Mutating an antibody Fv against an FAD-binding domain

The target is the FAD-binding FR-type domain of the electron transfer subunit of probable dihydroorotate dehydrogenase B (NAD(+)) from Methanocaldococcus jannaschii.

Target sequence: EKPVICRIKEIIEESPTVKTFVVDKDFDFKPGQFAMLWLPGVDEKPFGFSSKNSFSVARVGEFTKKMHELKEGDIIGVRGPYGTYFEP

Starting Fv, numbered sequentially along each chain: VH: EVKLHQSGAELVNPGASVKISCKAPGYTSTEQIIEWVKQRPGHGLEWIGEININKGETNYNEKFKDKATFTADTSSNTAYMQLSSLTSDDSAVYYCAKLKIGYWGQGTTVTVSS VL: DIELTQSPSSMYASLGERVTITCKASQDISLNLNWFQQKPGKSPKTLIYHANVLEDGVPSRFSGSGSGQDYSLIISSLEFEDMGIYYCLQVKKTPYTFGGGTKLELK

The two are predicted to dock like this:
Amino acid sequence: EKPVICRIKEIIEESPTVKTFVVDKDFDFKPGQFAMLWLPGVDEKPFGFSSKNSFSVARVGEFTKKMHELKEGDIIGVRGPYGTYFEP
Amino acid sequence: EVKLHQSGAELVNPGASVKISCKAPGYTSTEQIIEWVKQRPGHGLEWIGEININKGETNYNEKFKDKATFTADTSSNTAYMQLSSLTSDDSAVYYCAKLKIGYWGQGTTVTVSS
Amino acid sequence: DIELTQSPSSMYASLGERVTITCKASQDISLNLNWFQQKPGKSPKTLIYHANVLEDGVPSRFSGSGSGQDYSLIISSLEFEDMGIYYCLQVKKTPYTFGGGTKLELK
Repeated sequence: EKPVICRIKEIIEESPTVKTFVVDKDFDFKPGQFAMLWLPGVDEKPFGFSSKNSFSVARVGEFTKKMHELKEGDIIGVRGPYGTYFEP
Repeated sequence: EVKLHQSGAELVNPGASVKISCKAPGYTSTEQIIEWVKQRPGHGLEWIGEININKGETNYNEKFKDKATFTADTSSNTAYMQLSSLTSDDSAVYYCAKLKIGYWGQGTTVTVSS
Repeated sequence: DIELTQSPSSMYASLGERVTITCKASQDISLNLNWFQQKPGKSPKTLIYHANVLEDGVPSRFSGSGSGQDYSLIISSLEFEDMGIYYCLQVKKTPYTFGGGTKLELK
């Protein structure tokens, strides 16, 4: 399954260890679903949606440390939404 | 909508300096990069350099390092470019931009009088 | 510095015609290429980023293709409003560099 190519529009530092990444594509997710975030040439990992176009990432390991090095305009891939959900 | 707003046109004397401002929207981003671009007929478009508004870090095109100086005011979310020792070769339209995001300011025309 | 060679430098085309503009980089830029349009007296308008991703609000008749060093902007069916100058821009590494432009005029 091929990731959707997204450009980072905004990066919000929520805390010293958490950043929210806002992308230029909207995803029709349901509460409880997740996406696979892909860093080209690095890896991909699952993250929950913070909104239709954003993901909050805590800096806890190698992949998320590299996520925290991203800047506005950098490209990531997004696969999803995936996972079990509930109707609000 | 206007995403980057630049200061108005400048008519200046040779040898003087000019400072152009570029106000970015009030983003909470920690990685706001503002690029500066020069456009003249016959010389195309040239990247002058960039500044991180939040950190003050700069990166200059070697061709312009002795001509342009970048500063920023994080609290007002504004970037500045100062051009020094102006000559007729500095007459151009100058853009601020977020090139990797694809946002462009409206441009600032600088005219160096003879 | 990465040099971008844009072709043609100018061209005439008829309404409804398919238009192709090319941009060749002096080294691999790994899809880090944007296309933008500029009309006389106006600021640039970005059309495509990452070689082939269409900006929001840009008509679907515009598309981009290519990889490595060779990239193209395609207008599938030319419309009157598409007249202007088109530029490629590489954002792979600084100094960022621009193609020389392609002036597109009605035949």

All structures here, and every judgment of whether binding rises, falls or holds, come from computation rather than measurement.

The first trial puts leucine in place of VH Tyr27, valine in place of VH Ile101, phenylalanine in place of VL Tyr49 and isoleucine in place of VL Val53. This binder is predicted to perform like the starting Fv, which remains the working design. Phe49 still lies against the target's Arg7 and Ile75 but, lacking a hydroxyl, loses the hydrogen bonds to Asp24 and Lys25. Val101 keeps the backbone hydrogen bond to target Arg7, Leu27 gives up only marginal contacts, and Ile53 meets target Ile5 more fully. Small gains and losses may cancel.

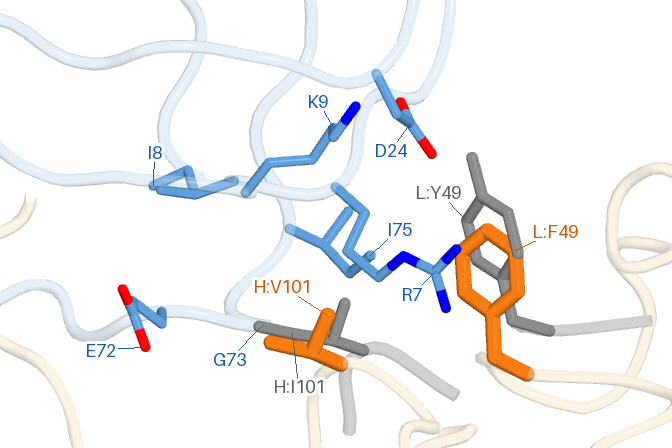
Phenylalanine at VL 49 and valine at VH 101 near target Arg7, Asp24, Glu72 and Ile75, with old side chains gray, new ones orange and target residues blue. The close-ups each come from a single predicted structure, whose polar contacts are dashed; the discussion ignores those that don't recur across predictions.

Next come serine in place of VH Thr28, tyrosine in place of VH Glu31, glutamate in place of VH Ile101 and aspartate in place of VL Asn52. The variant is expected to bind far more weakly than the working design, and the model cannot place it reliably. Ile101 rested against target Glu72, so a glutamate there may be repelled, although any of the mutations could contribute.

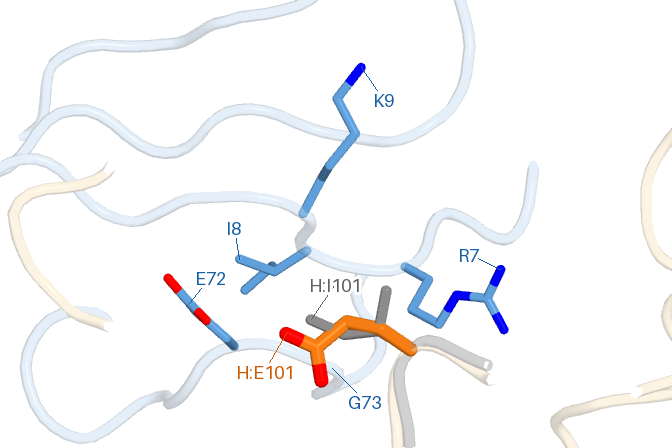
Glutamate at VH 101, with target Arg7, Lys9 and Glu72.

The third trial stays within VH, with arginine in place of Thr28, valine in place of Thr30, asparagine in place of Glu31 and aspartate in place of Asn52. The computed verdict is improved binding, and this becomes the working design. Val30 retains the backbone-to-backbone hydrogen bond with target Ile11 and adds side-chain contact with Ile11 and Glu13, while Arg28 leans on target Ile12. Asn31 gives up the Ile11 contact and only grazes the target's Lys71 and Glu72, and Asp52 has no stable partner in this model. Better nonpolar contact along the target strand is a plausible reason, but no mutation is isolated.

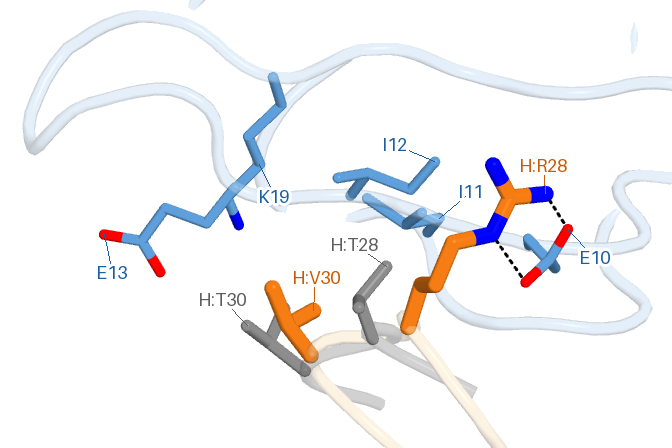
Valine at VH 30 and arginine at VH 28 beside target Ile11, Ile12 and Glu13.

A variant with methionine in place of VH Arg28, histidine in place of VH Lys98, glutamate in place of VL Tyr49 and histidine in place of VL Asp56 is set against the working design. Its predicted binding is far inferior, with no dependable pose. Lys98 formed a salt bridge with target Glu72, which a shorter, mostly neutral histidine would struggle to keep. Glu49 also replaces a ring with a negative charge near target Asp24.

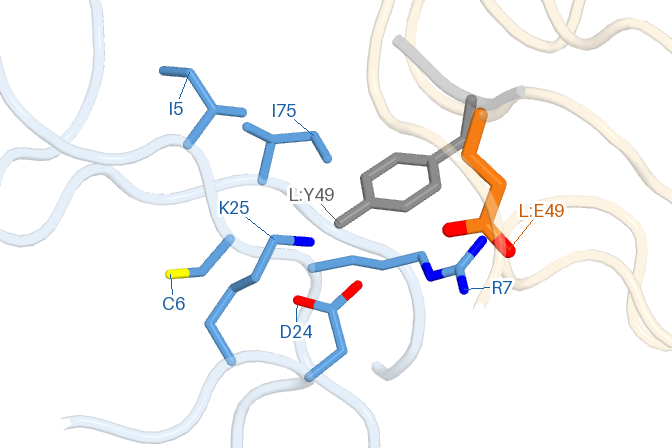
Glutamate at VL 49, laid onto the earlier design's pose, near target Arg7, Asp24, Lys25 and Ile75.

When histidine is introduced in place of VH Ile33, modelled binding is essentially unchanged, and the mutation is not kept. Isoleucine only brushed target Glu72, whereas histidine rests against Lys71. VH Asn31 gains hydrogen bonds to the target backbone at His68, Leu70 and Glu72, while VH Arg28 leaves Ile12. Extra hydrogen bonds need not bring a net gain, since polar groups give up water to form them.

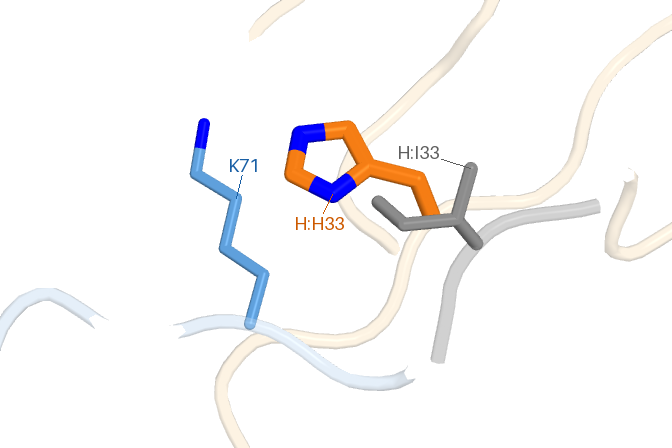
Histidine at VH 33, with target Lys71.

The binder bearing glycine in place of VH Arg28, tyrosine in place of VH Ser29, lysine in place of VH Asn31 and arginine in place of VL Tyr49 is predicted to fall far short of the working design. No convincing complex emerges. Ser29 hydrogen-bonded to the target's Ile11 backbone and to Glu72, in a space that may be too tight for tyrosine. Arg49 would also bring positive charge close to target Arg7 and Lys25.

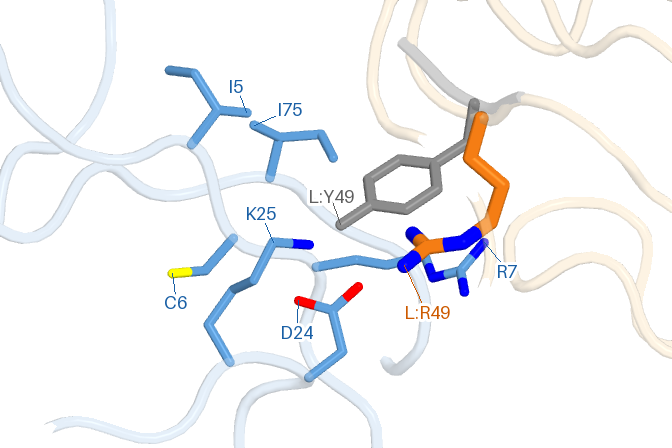
Arginine at VL 49, laid onto the earlier design's pose, near target Arg7, Asp24 and Lys25.

The next variant has phenylalanine in place of VH Arg28, tryptophan in place of VH Lys100, methionine in place of VL His50 and tryptophan in place of VL Glu55. Its binding is expected to be much weaker, and its position on the target is unresolved. Lys100 paired with target Asp74, and Glu55 with target Arg7. Tryptophan can form neither salt bridge, a likely cost that cannot be separated from the other mutations.

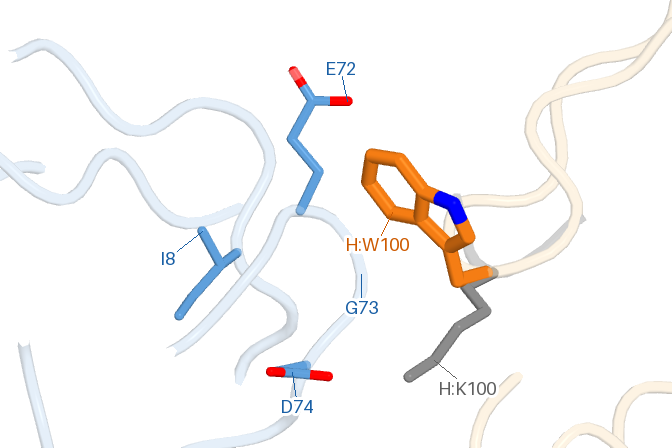
Tryptophan at VH 100, laid onto the earlier design's pose, near target Gly73 and Asp74.

The computed verdict on alanine in place of VH Gly102 is improved binding, and the working design takes it on. Both residues merely skim target Arg7. Elsewhere, VH Asn31 settles against target Lys71 and hydrogen-bonds to the backbone of Leu70 and Glu72. VH Arg28 loses target Ile12, VH Ser29 lies less closely against Glu72, and VH Ile101 loses its backbone bond to Arg7. Similar Asn31 bonds brought no benefit with His33, so the contacts do not explain the gain. Alanine is less flexible than glycine and may steady CDR-H3.

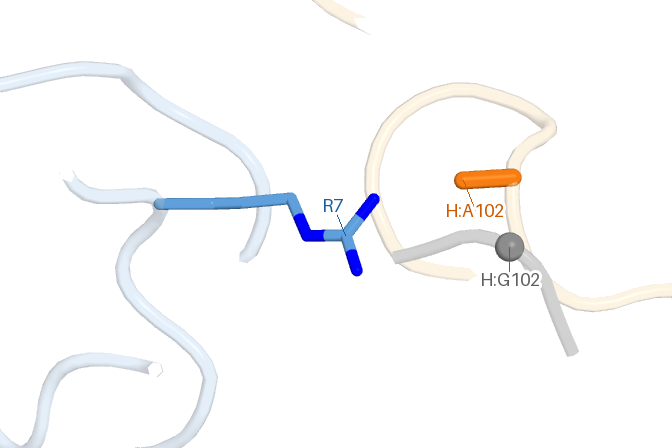
Alanine at VH 102, with target Arg7.

Now a VH variant with phenylalanine in place of Val30 and histidine in place of each of Asp52, Leu99 and Lys100 is compared with the working design. Its modelled binding is inferior. Asp52, which by now pairs with target Lys71, and Lys100, which pairs with Asp74, both lose their salt bridges, leaving a simple contact and a hydrogen bond respectively. Phe30 loses side-chain contact with target Ile11, and His99 trades target Arg7 for a bond to the Lys9 backbone. The bridge from VH Lys98 to target Glu72 also disappears. New contacts to target Arg7 apparently do not make up for the lost charge pairs.

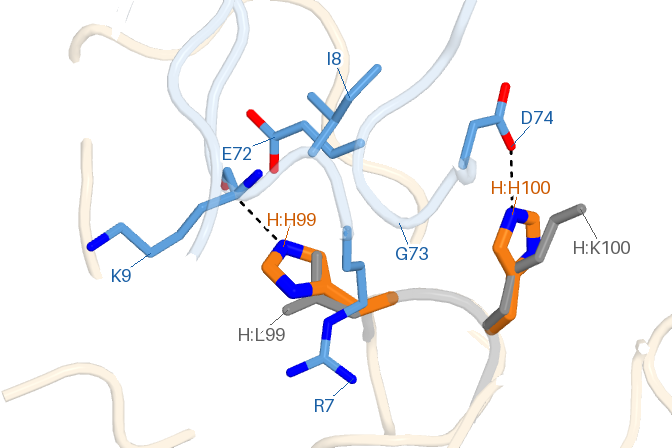
Histidines at VH 99 and VH 100, with target Lys9, Glu72, Gly73 and Asp74.

When isoleucine goes in place of VH Val30, arginine in place of VH Ile33, valine in place of VH Leu99 and proline in place of VL Glu55, predicted binding is greatly weakened and no trustworthy pose remains. Arg33 would put a positive charge beside target Lys71, and Pro55 removes the salt bridge to target Arg7. Valine may also be too short to span the target's Arg7, Lys9, Glu72 and Gly73 as Leu99 did.

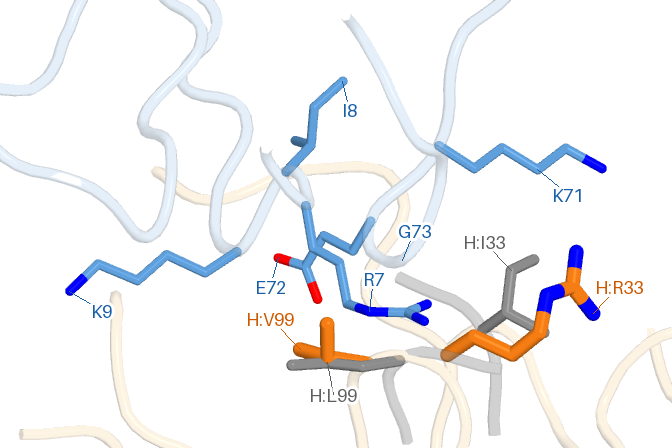
Valine at VH 99 and arginine at VH 33, with target Arg7, Lys9, Lys71 and Glu72.

The binder with isoleucine in place of VH Val30, glycine in place of VH Asn31, serine in place of VL Ala51 and threonine in place of VL Val53 is predicted to match the working design, which stays as it is. Ile30 keeps valine's contacts and also reaches target Lys19, so it is unlikely to have caused the preceding collapse alone. Gly31 loses the target's Leu70 and Lys71 but preserves the backbone bond to Glu72, which needs no side chain. Thr53 loosens the contact with target Ile5, and Ser51 stays clear of the interface.

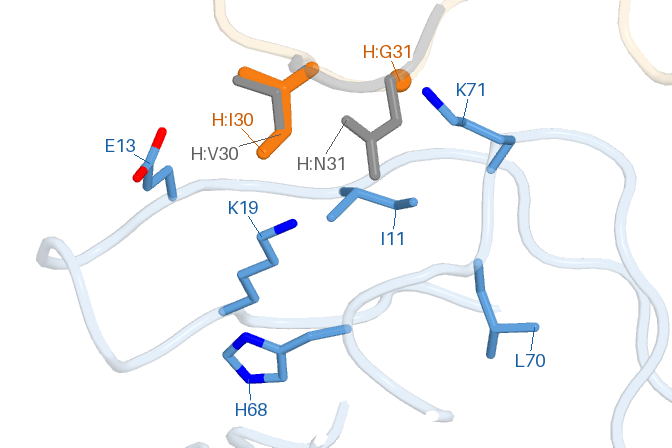
Isoleucine at VH 30 and glycine at VH 31, with target Ile11, Glu13, Lys19 and Lys71.

A variant carrying tyrosine in place of VH Val30, lysine in place of VH Gln32, glutamate in place of VH Leu99 and valine in place of VL His50 is expected to bind far more weakly. The model finds no reliable arrangement for it. Gln32 and Leu99 both lay against target Glu72, and a carboxylate at 99 could be both repelled and partly buried. Valine may also cover the target's Ile5 and Ile75 less well than the His50 ring.

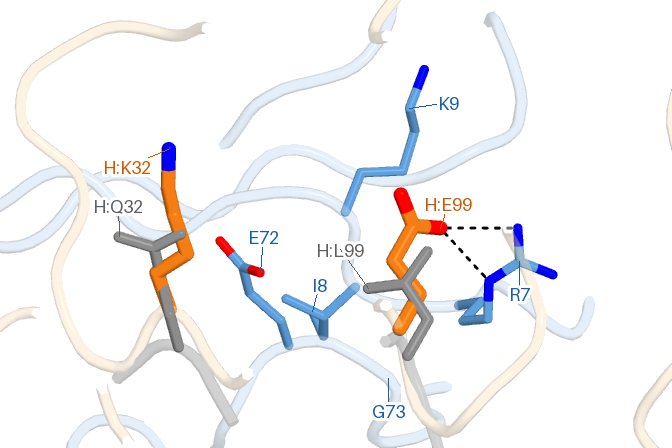
Glutamate at VH 99 and lysine at VH 32, with target Lys9, Glu72 and Gly73.

For tryptophan in place of VL Tyr49, the computed verdict is reduced binding. The larger ring still meets the target's Arg7 and Ile75 but loses the hydrogen bonds to Asp24 and Lys25. VL Val53 also parts from target Ile5, and VH Ser29 from the Ile11 backbone. Phenylalanine lost the same bonds at 49 without an evident penalty, albeit alongside other mutations, so tryptophan's bulk may be what unsettles the fit.

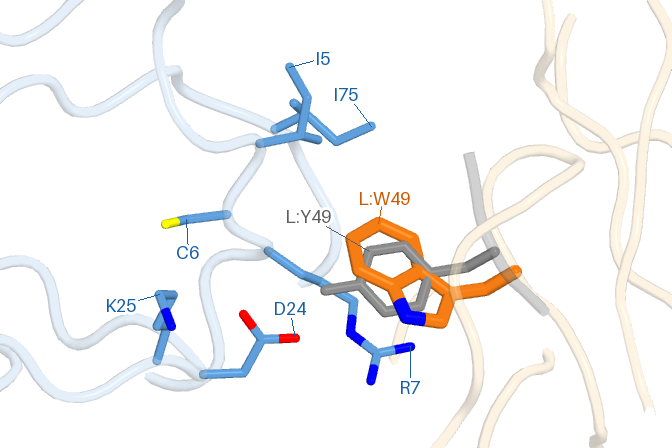
Tryptophan at VL 49, with target Arg7, Asp24, Lys25 and Ile75.

Another VH variant, with isoleucine in place of Arg28, alanine in place of Ser29, asparagine in place of Lys98 and phenylalanine in place of Tyr103, is set against the working design. Its predicted binding is far inferior, and its pose is uncertain. Arg28 and Tyr103 were peripheral, but Ser29 and Lys98 both engaged target Glu72. Removing the hydroxyl and the positive charge together probably leaves that carboxylate poorly satisfied.

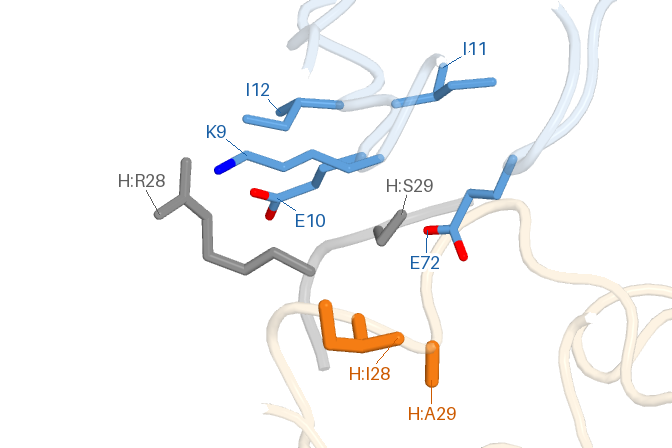
Alanine at VH 29 and isoleucine at VH 28, laid onto the earlier design's pose, near target Ile11, Ile12 and Glu72.

With asparagine introduced in place of VH Val30, modelled binding is left about the same, and valine stays. Asn30 keeps the backbone bond to target Ile11 and exchanges side-chain contact there for a hydrogen bond to the Glu13 backbone. VH Arg28 regains target Ile12, while VH Asn31 loses its bonds to Leu70 and Glu72. Position 30 thus seems to accept a compact polar residue too.

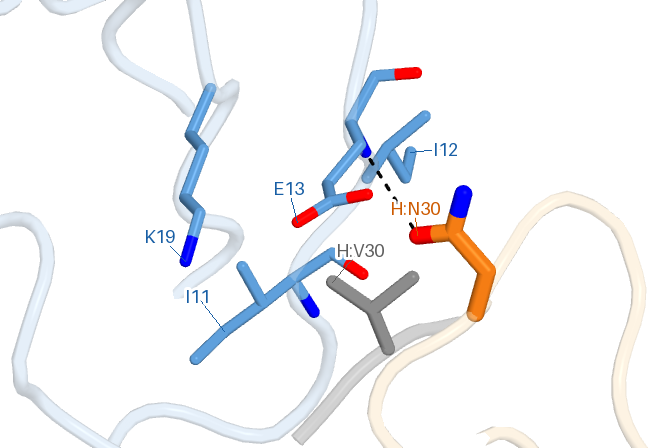
Asparagine at VH 30, with target Ile11, Ile12 and Glu13.

The binder bearing tyrosine in place of VH Lys55, leucine in place of VH Ile101, serine in place of VL Asn52 and aspartate in place of VL Lys92 is predicted to outperform the working design, and replaces it. Lys55 sat close to the like charge of target Lys71, whereas Tyr55 is neutral and just reaches Glu13. The other mutated positions make no lasting target contact before or after. VH Asn31 swaps its bond to target Leu70 for one to Lys19. Relief of repulsion is a reasonable explanation, though it is not tested alone.

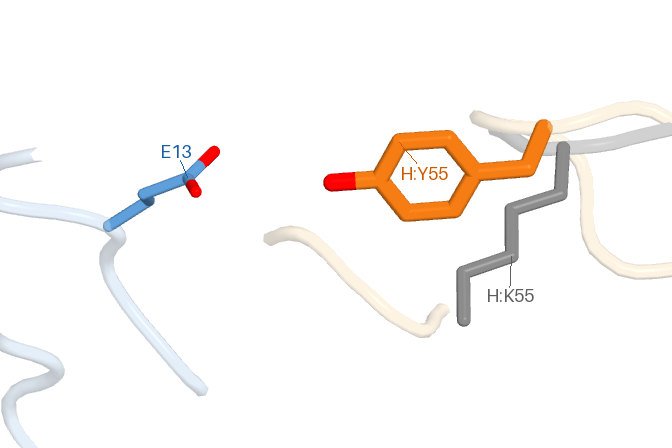
Tyrosine at VH 55, with target Glu13.

The variant with tryptophan in place of VL His50 is expected to bind on par with the working design, so histidine is retained. Both rings cover the target's Ile5 and Ile75, and tryptophan extends to Pro40. There appears to be room for a larger ring here, but little reward.

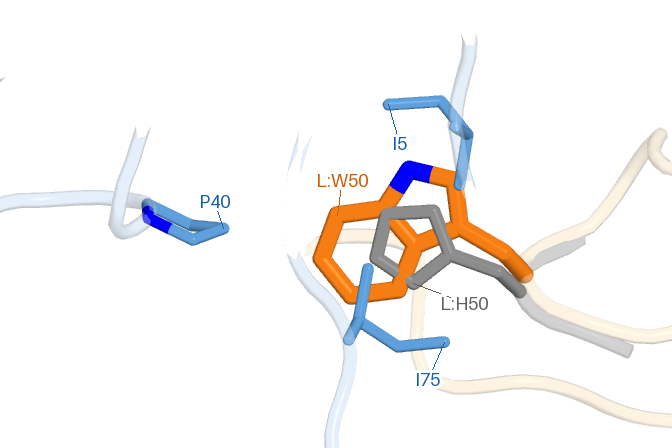
Tryptophan at VL 50, with target Ile5, Pro40 and Ile75.

The best design overall comes from the sixteenth trial. It differs from the start by VH Arg28, Val30, Asn31, Asp52, Tyr55, Leu101 and Ala102, and by VL Ser52 and Asp92. Its predicted binding is far better than the starting Fv's, with moderate confidence in the modelled interface.

Final sequence: VH: EVKLHQSGAELVNPGASVKISCKAPGYRSVNQIIEWVKQRPGHGLEWIGEIDINYGETNYNEKFKDKATFTADTSSNTAYMQLSSLTSDDSAVYYCAKLKLAYWGQGTTVTVSS VL: DIELTQSPSSMYASLGERVTITCKASQDISLNLNWFQQKPGKSPKTLIYHASVLEDGVPSRFSGSGSGQDYSLIISSLEFEDMGIYYCLQVDKTPYTFGGGTKLELK

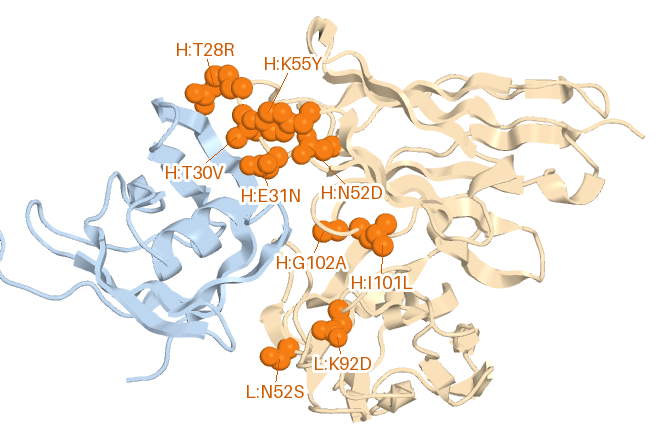
The final complex, with the target pale blue, the binder pale orange and side chains that differ from the start as orange spheres.

The predictions favor a binder that complements the target's charges: lysine at VH 98 for Glu72, lysine at VH 100 for Asp74, aspartate at VH 52 for Lys71 and glutamate at VL 55 for Arg7. Much of this evidence comes from combined mutations, so individual contributions remain uncertain. In CDR-H1, they favor serine at VH 29 to hydrogen-bond with target Ile11 and Glu72, and valine, isoleucine or asparagine at VH 30, whose backbone pairs with Ile11. Asn31, Gln32 and Ile33 of VH line the target's Lys71 and Glu72, with some latitude at 31 and 33.

In CDR-H3, the models favor leucine at VH 99 across target Lys9, Glu72 and Gly73, an aliphatic residue at VH 101, and alanine over glycine at VH 102. Around the target's Ile5, Arg7 and Ile75, they favor rings: tyrosine, or perhaps phenylalanine, at VL 49, and histidine or tryptophan at VL 50. They argue against breaking the salt bridges, placing positive charge near target Lys71 or negative charge near Glu72, putting bulky aromatics at VH 29 or 30, and using tryptophan or a charged residue at VL 49.